# Shaping a nanobody against a DUF302 protein

The target is a DUF302 domain-containing protein from Magnetococcales bacteria.

Target sequence: MIKQVSGDFSSTVEAAKKALADNGFGVLTEIDVSATLKKKLDVEYPKTLILGACNPKLAHQALQFDADIATLMPCNVVVRENAEGQVEVAAINPEIGKTLTSDATMLEVLEQGTQKLRSALNALS

Starting nanobody: QVQLQESGGGLVQPGGSLTLSCAASGYTDRLRAVGWFRQAPGKENEGVAAIITFNGGTTYADSVKGRFTISRDNAKDTVYLRMNSLKPEDTAIYYCASVDLLSDSPDGADYWGQGTQVTVSS

In silico complex, binder last:
């Protein structure tokens, strides 16, 4: 799922955090990919920030299913500049996870996470 | 523990091509980047190219854009650097390096290979 936005990179990062919060997601981690590549590999990369987002209610349900799977369930949201300098917000489609389980409770958790994440992306201008 | 081994270096004439390989073992983490550095005699070590494991994104130093291509073989845990249109100034020892994108470690890559020599000479 990809959304192009009209704001600059830093304002879009703040808007994404707010949209995630409004949909029950907290940001647990931030990974500044472009800064890390410059620091550690001495290469330039377009501005790219990974937000590790977690919905605590859904995470609690996932942990009851399998404690190890919950460490893989945070929805990563990426704020990036494309080659044209435009800011984009992208999220991994959680529906891929539905192919890895047949458990009815986990399928519902993934569906709720998908809907809430889509609502957050749709709230961005 | 990550272990990196480079291969594919050698002597080539100007305008020629080489492909370097970086065989990696001990990593399964999606949040890594693998890159190539080079160091010519008497010069600073410089980043050449990098590939991000989770999305396949690539980047290149300006001095090699359009001539070098970094890629990854998903089946073999191997990163390649295809070098075309080689110039004498590309002569260097080429090192493969790996970075954990989550790491707070000091500057520089977390793991390094042993290096492979590339010599571009008539």
């Amino acid at each position: 799922m990809i959304k192009q936005v009209s704001g600059d990179f830093s304002s879009t990062v703040e808007a994404a955090k707010k949209a995630l919060a409004d949909n029950g997601f907290g940001v647990l981690t931030e990974i500044d990919v472009s800064a890390t590549l410059k620091k550690k590999l001495d290469v330039e990369y377009p501005k790219t920030l990974i937000l590790g987002a977690c919905n605590p209610k859904l995470a609690h349900q996932a942990l009851q299913f399998d404690a190890d799977i919950a460490t893989l369930m945070p929805c990563n949201v990426v704020v990036r500049e494309n080659a044209e300098g435009q800011v984009e917000v992208a999220a991994i489609n959680p529906e891929i996870g539905k192919t890895l389980t047949s458990d009815a409770t986990m399928l519902e958790v993934l569906e709720q996470g998908t809907q809430k994440l889509r609502s957050a992306l749709n709230a961005l201008s | 523990q990550v272990q990196l081994q480079e291969s594919g270096g050698g002597l080539v004439q100007p305008g020629g091509s080489l492909t370097l390989s970086c065989a990696a073992s001990g990593y399964t983490d999606r949040l890594r980047a693998v890159g190539w550095f080079r160091q010519a005699p008497g010069k600073e070590n410089e980043g050449v190219a990098a590939i991000i494991t989770f999305n396949g994104g690539t980047t290149y130093a300006d001095s090699v854009k359009g001539r070098f291509t970094i890629s990854r073989d998903n089946a073999k845990d191997t990163v390649y650097l295809r070098m075309n249109s080689l110039k004498p100034e590309d002569t260097a020892i080429y090192y493969c390096a790996s970075v954990d994108l989550l790491s707070d470690s000091p500057d520089g890559a977390d793991y390094w290979g042993q290096g492979t020599q590339v010599t571009v000479s008539s």

The site spans a target helix bearing Leu37, Lys39, Lys40 and Leu41, the loop from Asp42 to Tyr45, and neighbouring strands. Numbering runs sequentially along each chain rather than following an antibody scheme.

Every structure and outcome here comes from computation, not measurement. Each candidate makes substitutions in the incumbent, the best nanobody so far, and is compared with it.

## Candidate 1

Does Asn55→Tyr/Gly57→Met/Thr58→Val/Ser105→Trp give the target a stronger predicted partner?

Result: No, a far weaker one, with no reliable binding position. The three CDR2 residues originally just graze target Tyr45, while Ser105 hydrogen-bonds to target Lys40. Added bulk or the loss of that hydroxyl could be responsible.

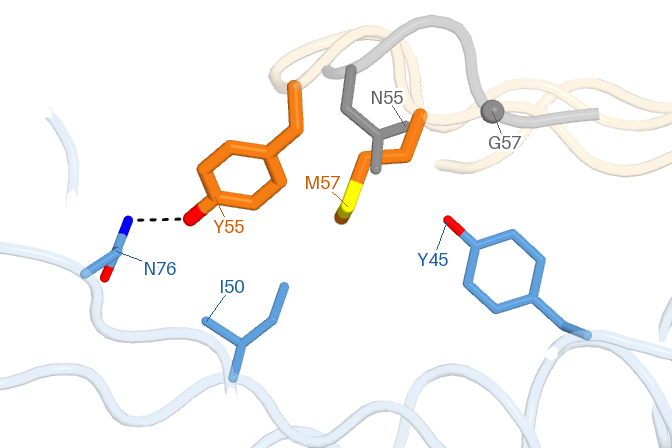
Asn55→Tyr and Gly57→Met near target Tyr45, Ile50 and Asn76, with old side chains gray, new ones orange and target residues blue. The close-ups each come from a single predicted structure, whose polar contacts are dashed; the text follows the consensus of the predictions, so the two can differ.

## Candidate 2

Does Ile52→Trp/Asp100→Tyr/Pro106→Glu undermine the incumbent's modelled binding?

Result: Yes, severely, and the model cannot place the nanobody dependably. Ile52 rests against target Leu37 and Tyr45, where tryptophan may be too large. The other two positions only skim the target's lysines, but cannot be ruled out.

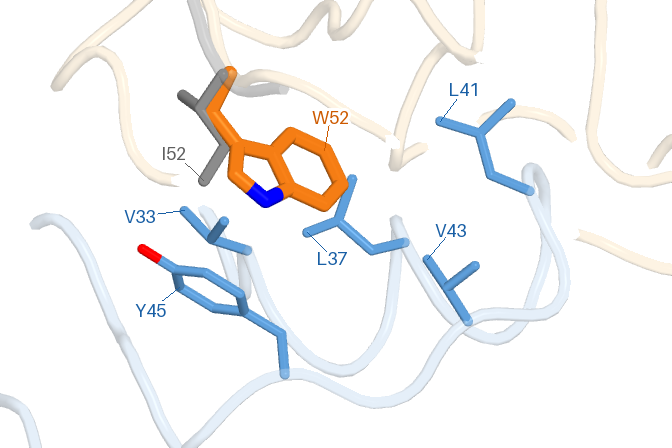
Ile52→Trp, overlaid on the incumbent's pose, among target Val33, Leu37, Leu41, Val43 and Tyr45.

## Candidate 3

Is predicted binding impaired by Ile52→Leu/Leu102→Glu/Ala109→Pro?

Result: Not at all; it's enhanced, and this becomes the incumbent. Leu52 keeps target Leu37 and Tyr45 and adds Val33, perhaps because leucine branches farther from the backbone. Glu102 lies against target Ile31 as leucine did. Pro109, lacking an amide hydrogen, gives up alanine's backbone hydrogen bond with target Lys40. No substitution can take sole credit.

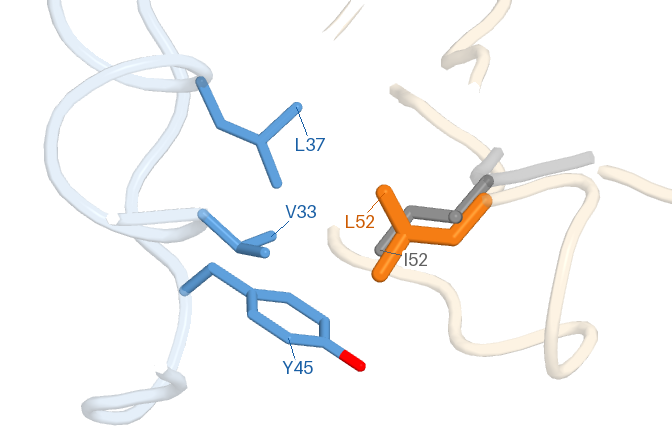
Ile52→Leu beside target Val33, Leu37 and Tyr45.

## Candidate 4

Good or bad for predicted binding: Arg30→Lys/Gly35→His/Val99→Ala/Asp100→Asn?

Result: Very bad, leaving the complex uncertain. Of these four, only Val99 makes firm contact, against target Lys40 and Leu41. Alanine would shrink that hydrophobic surface, while histidine at 35 might crowd the same leucine.

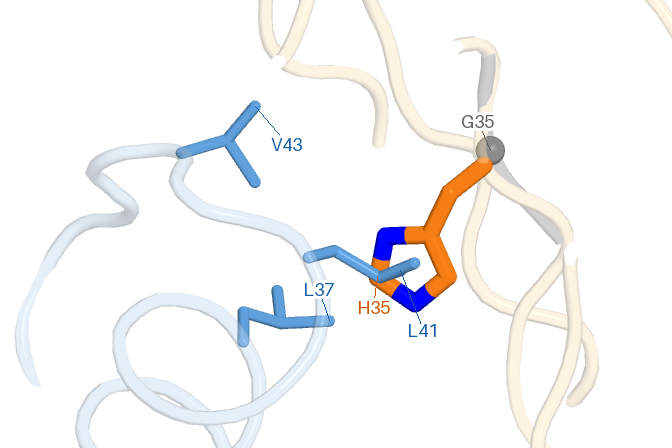
Gly35→His, overlaid on the incumbent's pose, near target Leu37, Leu41 and Val43.

## Candidate 5

Is Leu52→Ile/Gly57→Ile/Ser105→Glu/Pro106→Asp expected to make a stronger partner?

Result: No, a much weaker one, without a credible docking arrangement. Isoleucine at 52 was workable in the starting design, so suspicion falls more on the bulk at 57, near target Tyr45, or the two CDR3 acids. Proximity to target Lys39 and Lys40 evidently does not guarantee that adding acids pays off.

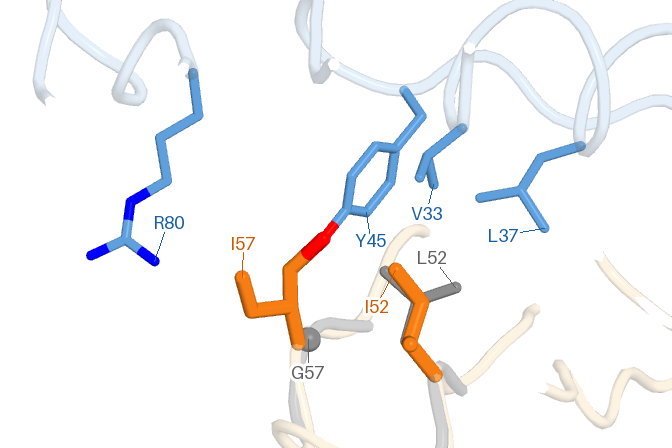
Leu52→Ile and Gly57→Ile with target Val33, Leu37, Tyr45 and Arg80.

## Candidate 6

Does Asp110→Asn undermine the incumbent's computed binding?

Result: No, it keeps pace, and the incumbent stays. Neutral asparagine loses aspartate's salt bridge to target Lys40 and only brushes it. The bridge seems dispensable, perhaps because water competes well for these charges.

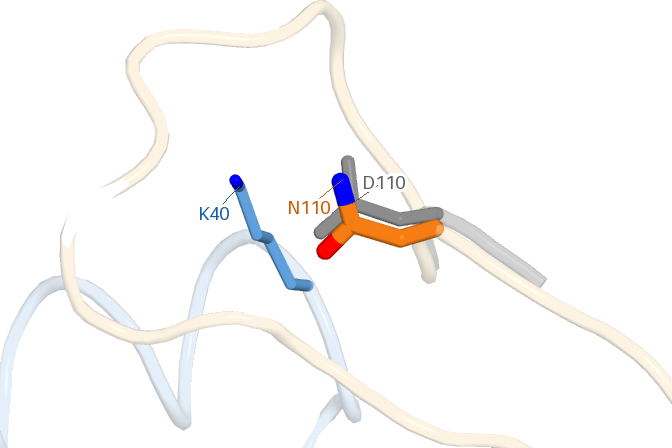
Asp110→Asn beside target Lys40.

## Candidate 7

Is modelled binding impaired by Pro106→Gly?

Result: No, it's preserved, though the substitution is not adopted. Both residues make only glancing contact with target Lys39 and Lys40, and the binder's Pro109 now settles against target Leu41. Proline's rigidity appears unnecessary at 106.

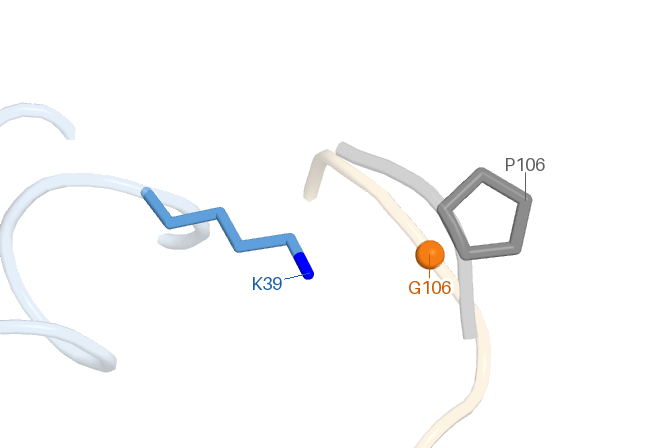
Pro106→Gly near target Lys39.

## Candidate 8

Good or bad for computed binding: Ser103→Lys/Ser105→Arg/Gly108→Ala?

Result: Neither, so the incumbent remains. Arg105 loses serine's hydrogen bond to target Lys40, and Ala108 stays marginal. The binder's Asp110 salt bridge and Glu102 contact with target Ile31 also disappear. In exchange, the backbones of Lys103 and Pro106 hydrogen-bond to Lys40, and Pro109 leans on it. CDR3 seems able to hold this lysine in several ways.

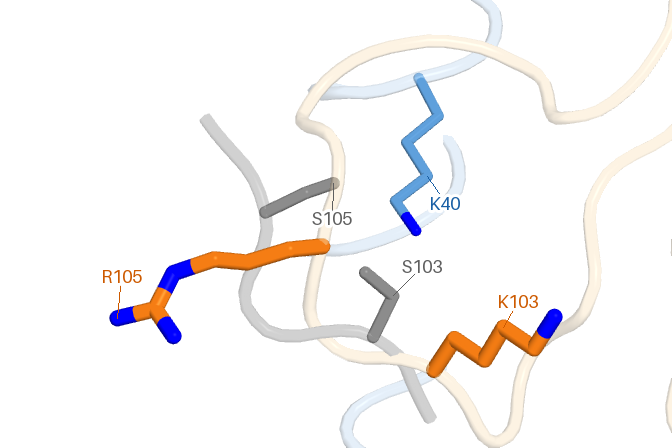
Ser105→Arg and Ser103→Lys around target Lys40.

## Candidate 9

Does Gly35→Asn/Leu52→Ser/Phe54→Ile/Asp107→Ser offer the target a stronger predicted partner?

Result: No, a far weaker one, whose placement is unresolved. Three contacting side chains shrink together: Leu52 against target Val33, Leu37 and Tyr45, Phe54 against Ile50, and Asp107 against Lys39. Lost packing is a plausible cause, as is adding a polar group at 35 near target Leu41.

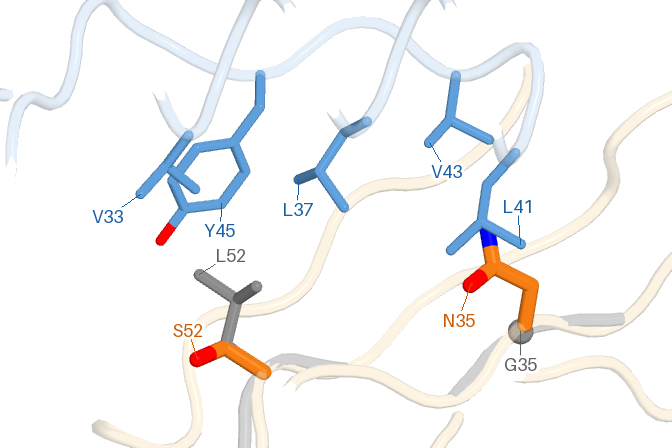
Leu52→Ser and Gly35→Asn, overlaid on the incumbent's pose, with target Val33, Leu37, Leu41, Val43 and Tyr45.

## Candidate 10

Does Phe54→Tyr/Thr58→Ala/Pro106→Gly/Gly108→Thr undermine predicted binding?

Result: No, it builds on it, and all four carry forward. Tyr54 keeps an aromatic ring against target Ile50, while positions 58, 106 and 108 remain peripheral. The binder's Pro109 gains contact with target Lys40, but Ser105 and Asp110 lose their polar links to it. These contacts do not clearly explain the gain, and Pro106→Gly alone was neutral.

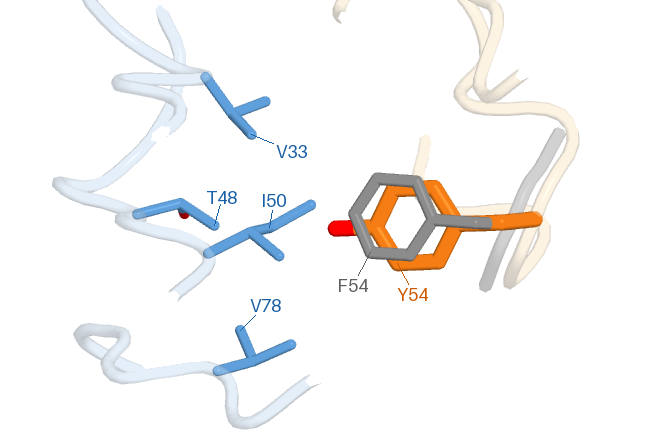
Phe54→Tyr among target Val33, Thr48, Ile50 and Val78.

## Candidate 11

Is computed binding impaired by Thr59→Lys?

Result: Yes, drastically; no trustworthy complex emerges. Thr59 nestles against target Val43, Glu44 and Tyr45 and hydrogen-bonds to the Glu44 backbone. Long, charged lysine probably cannot reproduce that close fit, even with an acid nearby. Here the loss belongs to one substitution.

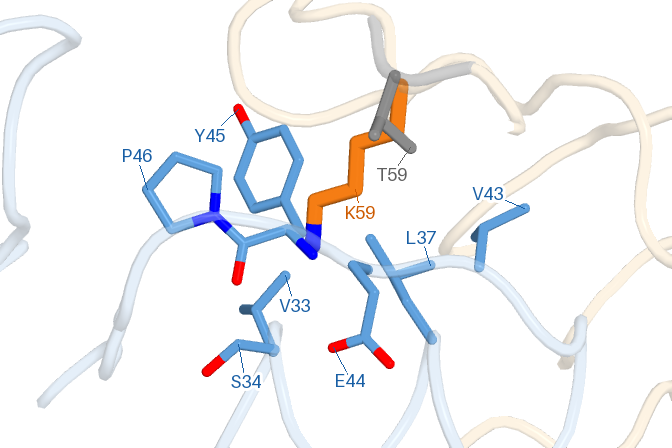
Thr59→Lys, overlaid on the incumbent's pose, beside the target's Val43, Glu44, Tyr45 and Pro46.

## Candidate 12

Good or bad for modelled binding: Asn55→Asp?

Result: Good, making this the new incumbent. Asparagine hardly reaches target Arg80, whereas similarly sized aspartate forms a salt bridge with it. The binder's Leu31 also gains contact with target Ile50, and Tyr54 with Ile92. The charge pair may draw CDR1 and CDR2 closer to the target's strands.

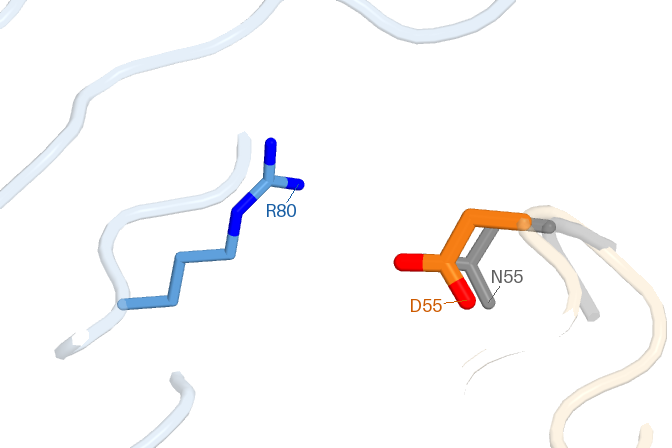
Asn55→Asp facing target Arg80.

## Candidate 13

Does Thr108→His give the target a stronger predicted partner?

Result: No, an equivalent one, so threonine stays. Either side chain just grazes target Lys40, which suggests that the ring finds little to grip.

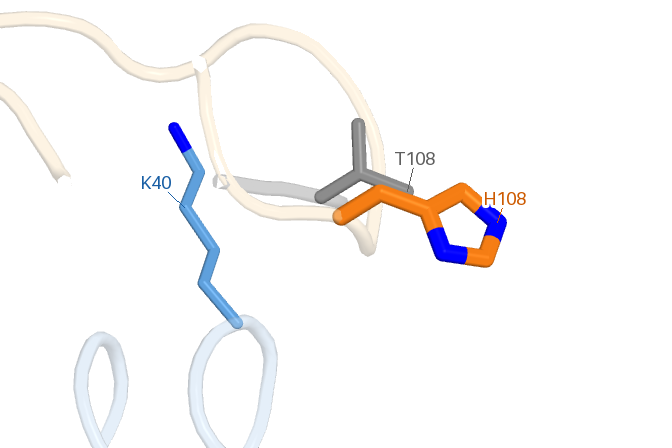
Thr108→His near target Lys40.

## Candidate 14

Does Gly35→Asp/Tyr54→Asn/Ser103→Tyr/Gly106→Ser undermine the incumbent's modelled binding?

Result: Yes, badly, with no convincing orientation left. Asn54 removes the ring that meets target Ile50 and Ile92, and Asp35 would put a charge near target Leu41. Either could be costly, although the changes at 103 and 106, both loosely touching target Lys40, may contribute.

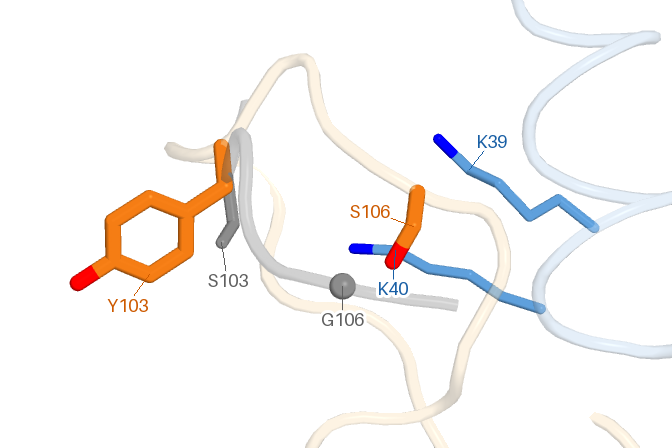
Ser103→Tyr and Gly106→Ser, overlaid on the incumbent's pose, near target Lys39 and Lys40.

## Candidate 15

Is predicted binding impaired by Leu31→Ser/Leu52→Met/Leu101→Tyr/Thr108→Tyr?

Result: Yes, heavily, and the binding mode becomes uncertain. Serine shortens the binder side chain that meets target Ile50, and flexible methionine may fit target Val33, Leu37 and Tyr45 less well than leucine. The tyrosines add bulk at two lightly contacting positions. Their separate effects are unknown.

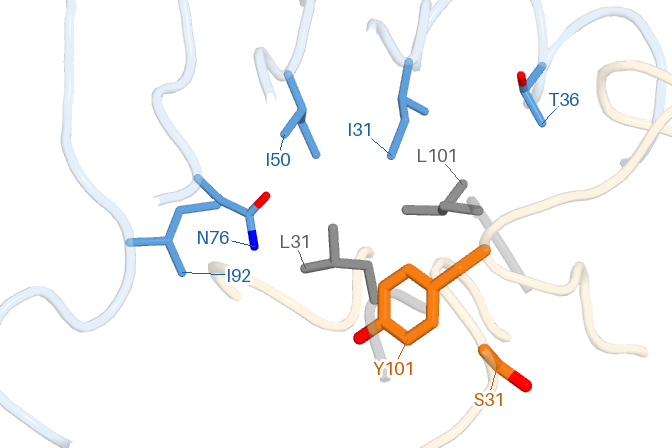
Leu101→Tyr and Leu31→Ser, overlaid on the incumbent's pose, with target Ile31, Thr36, Ile50, Asn76 and Ile92.

## What the target wants

The best design is candidate 12, which also carries the substitutions from candidates 3 and 10. It is predicted to bind far better than the start, with moderate confidence in its interface.

Final nanobody: QVQLQESGGGLVQPGGSLTLSCAASGYTDRLRAVGWFRQAPGKENEGVAAILTYDGGATYADSVKGRFTISRDNAKDTVYLRMNSLKPEDTAIYYCASVDLESDSGDTPDYWGQGTQVTVSS

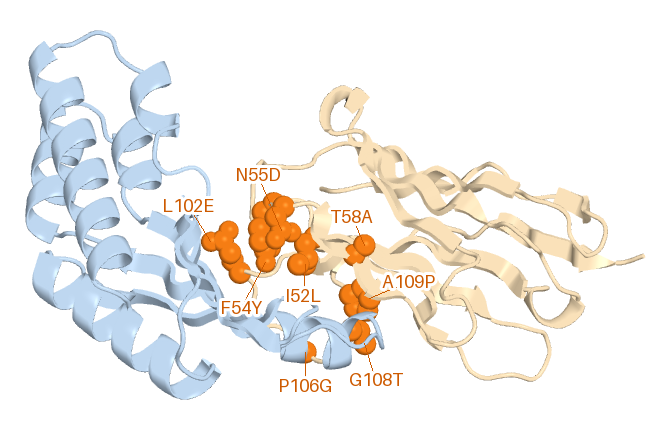
The final complex, with the target pale blue, the binder pale orange and side chains that differ from the start as orange spheres.

The predictions favor a compact, well-fitted CDR2. The single substitutions give the clearest guidance: threonine at 59 against the target's Val43–Tyr45 loop, and aspartate at 55 opposite target Arg80. Grouped changes also point to leucine at 52 for target Val33, Leu37 and Tyr45, and an aromatic ring at 54 for target Ile50 and Ile92, supported by the binder's Leu31.

In the framework, Phe37 meets target Leu41 and Asp42, and Gly47 hydrogen-bonds to Asp42 through its backbone; neither was varied. In CDR3, Val99 covers target Lys40 and Leu41, while Ser105, Asp107 and Pro109 engage the two lysines. Positions 106, 108 and 110 tolerate some change.

The predictions argue against lysine at 59. More tentatively, since these changes only came in groups, they discourage replacing Gly35 or Gly57, shrinking the hydrophobic side chains at 31, 52, 54 and 99, or putting tryptophan at 52.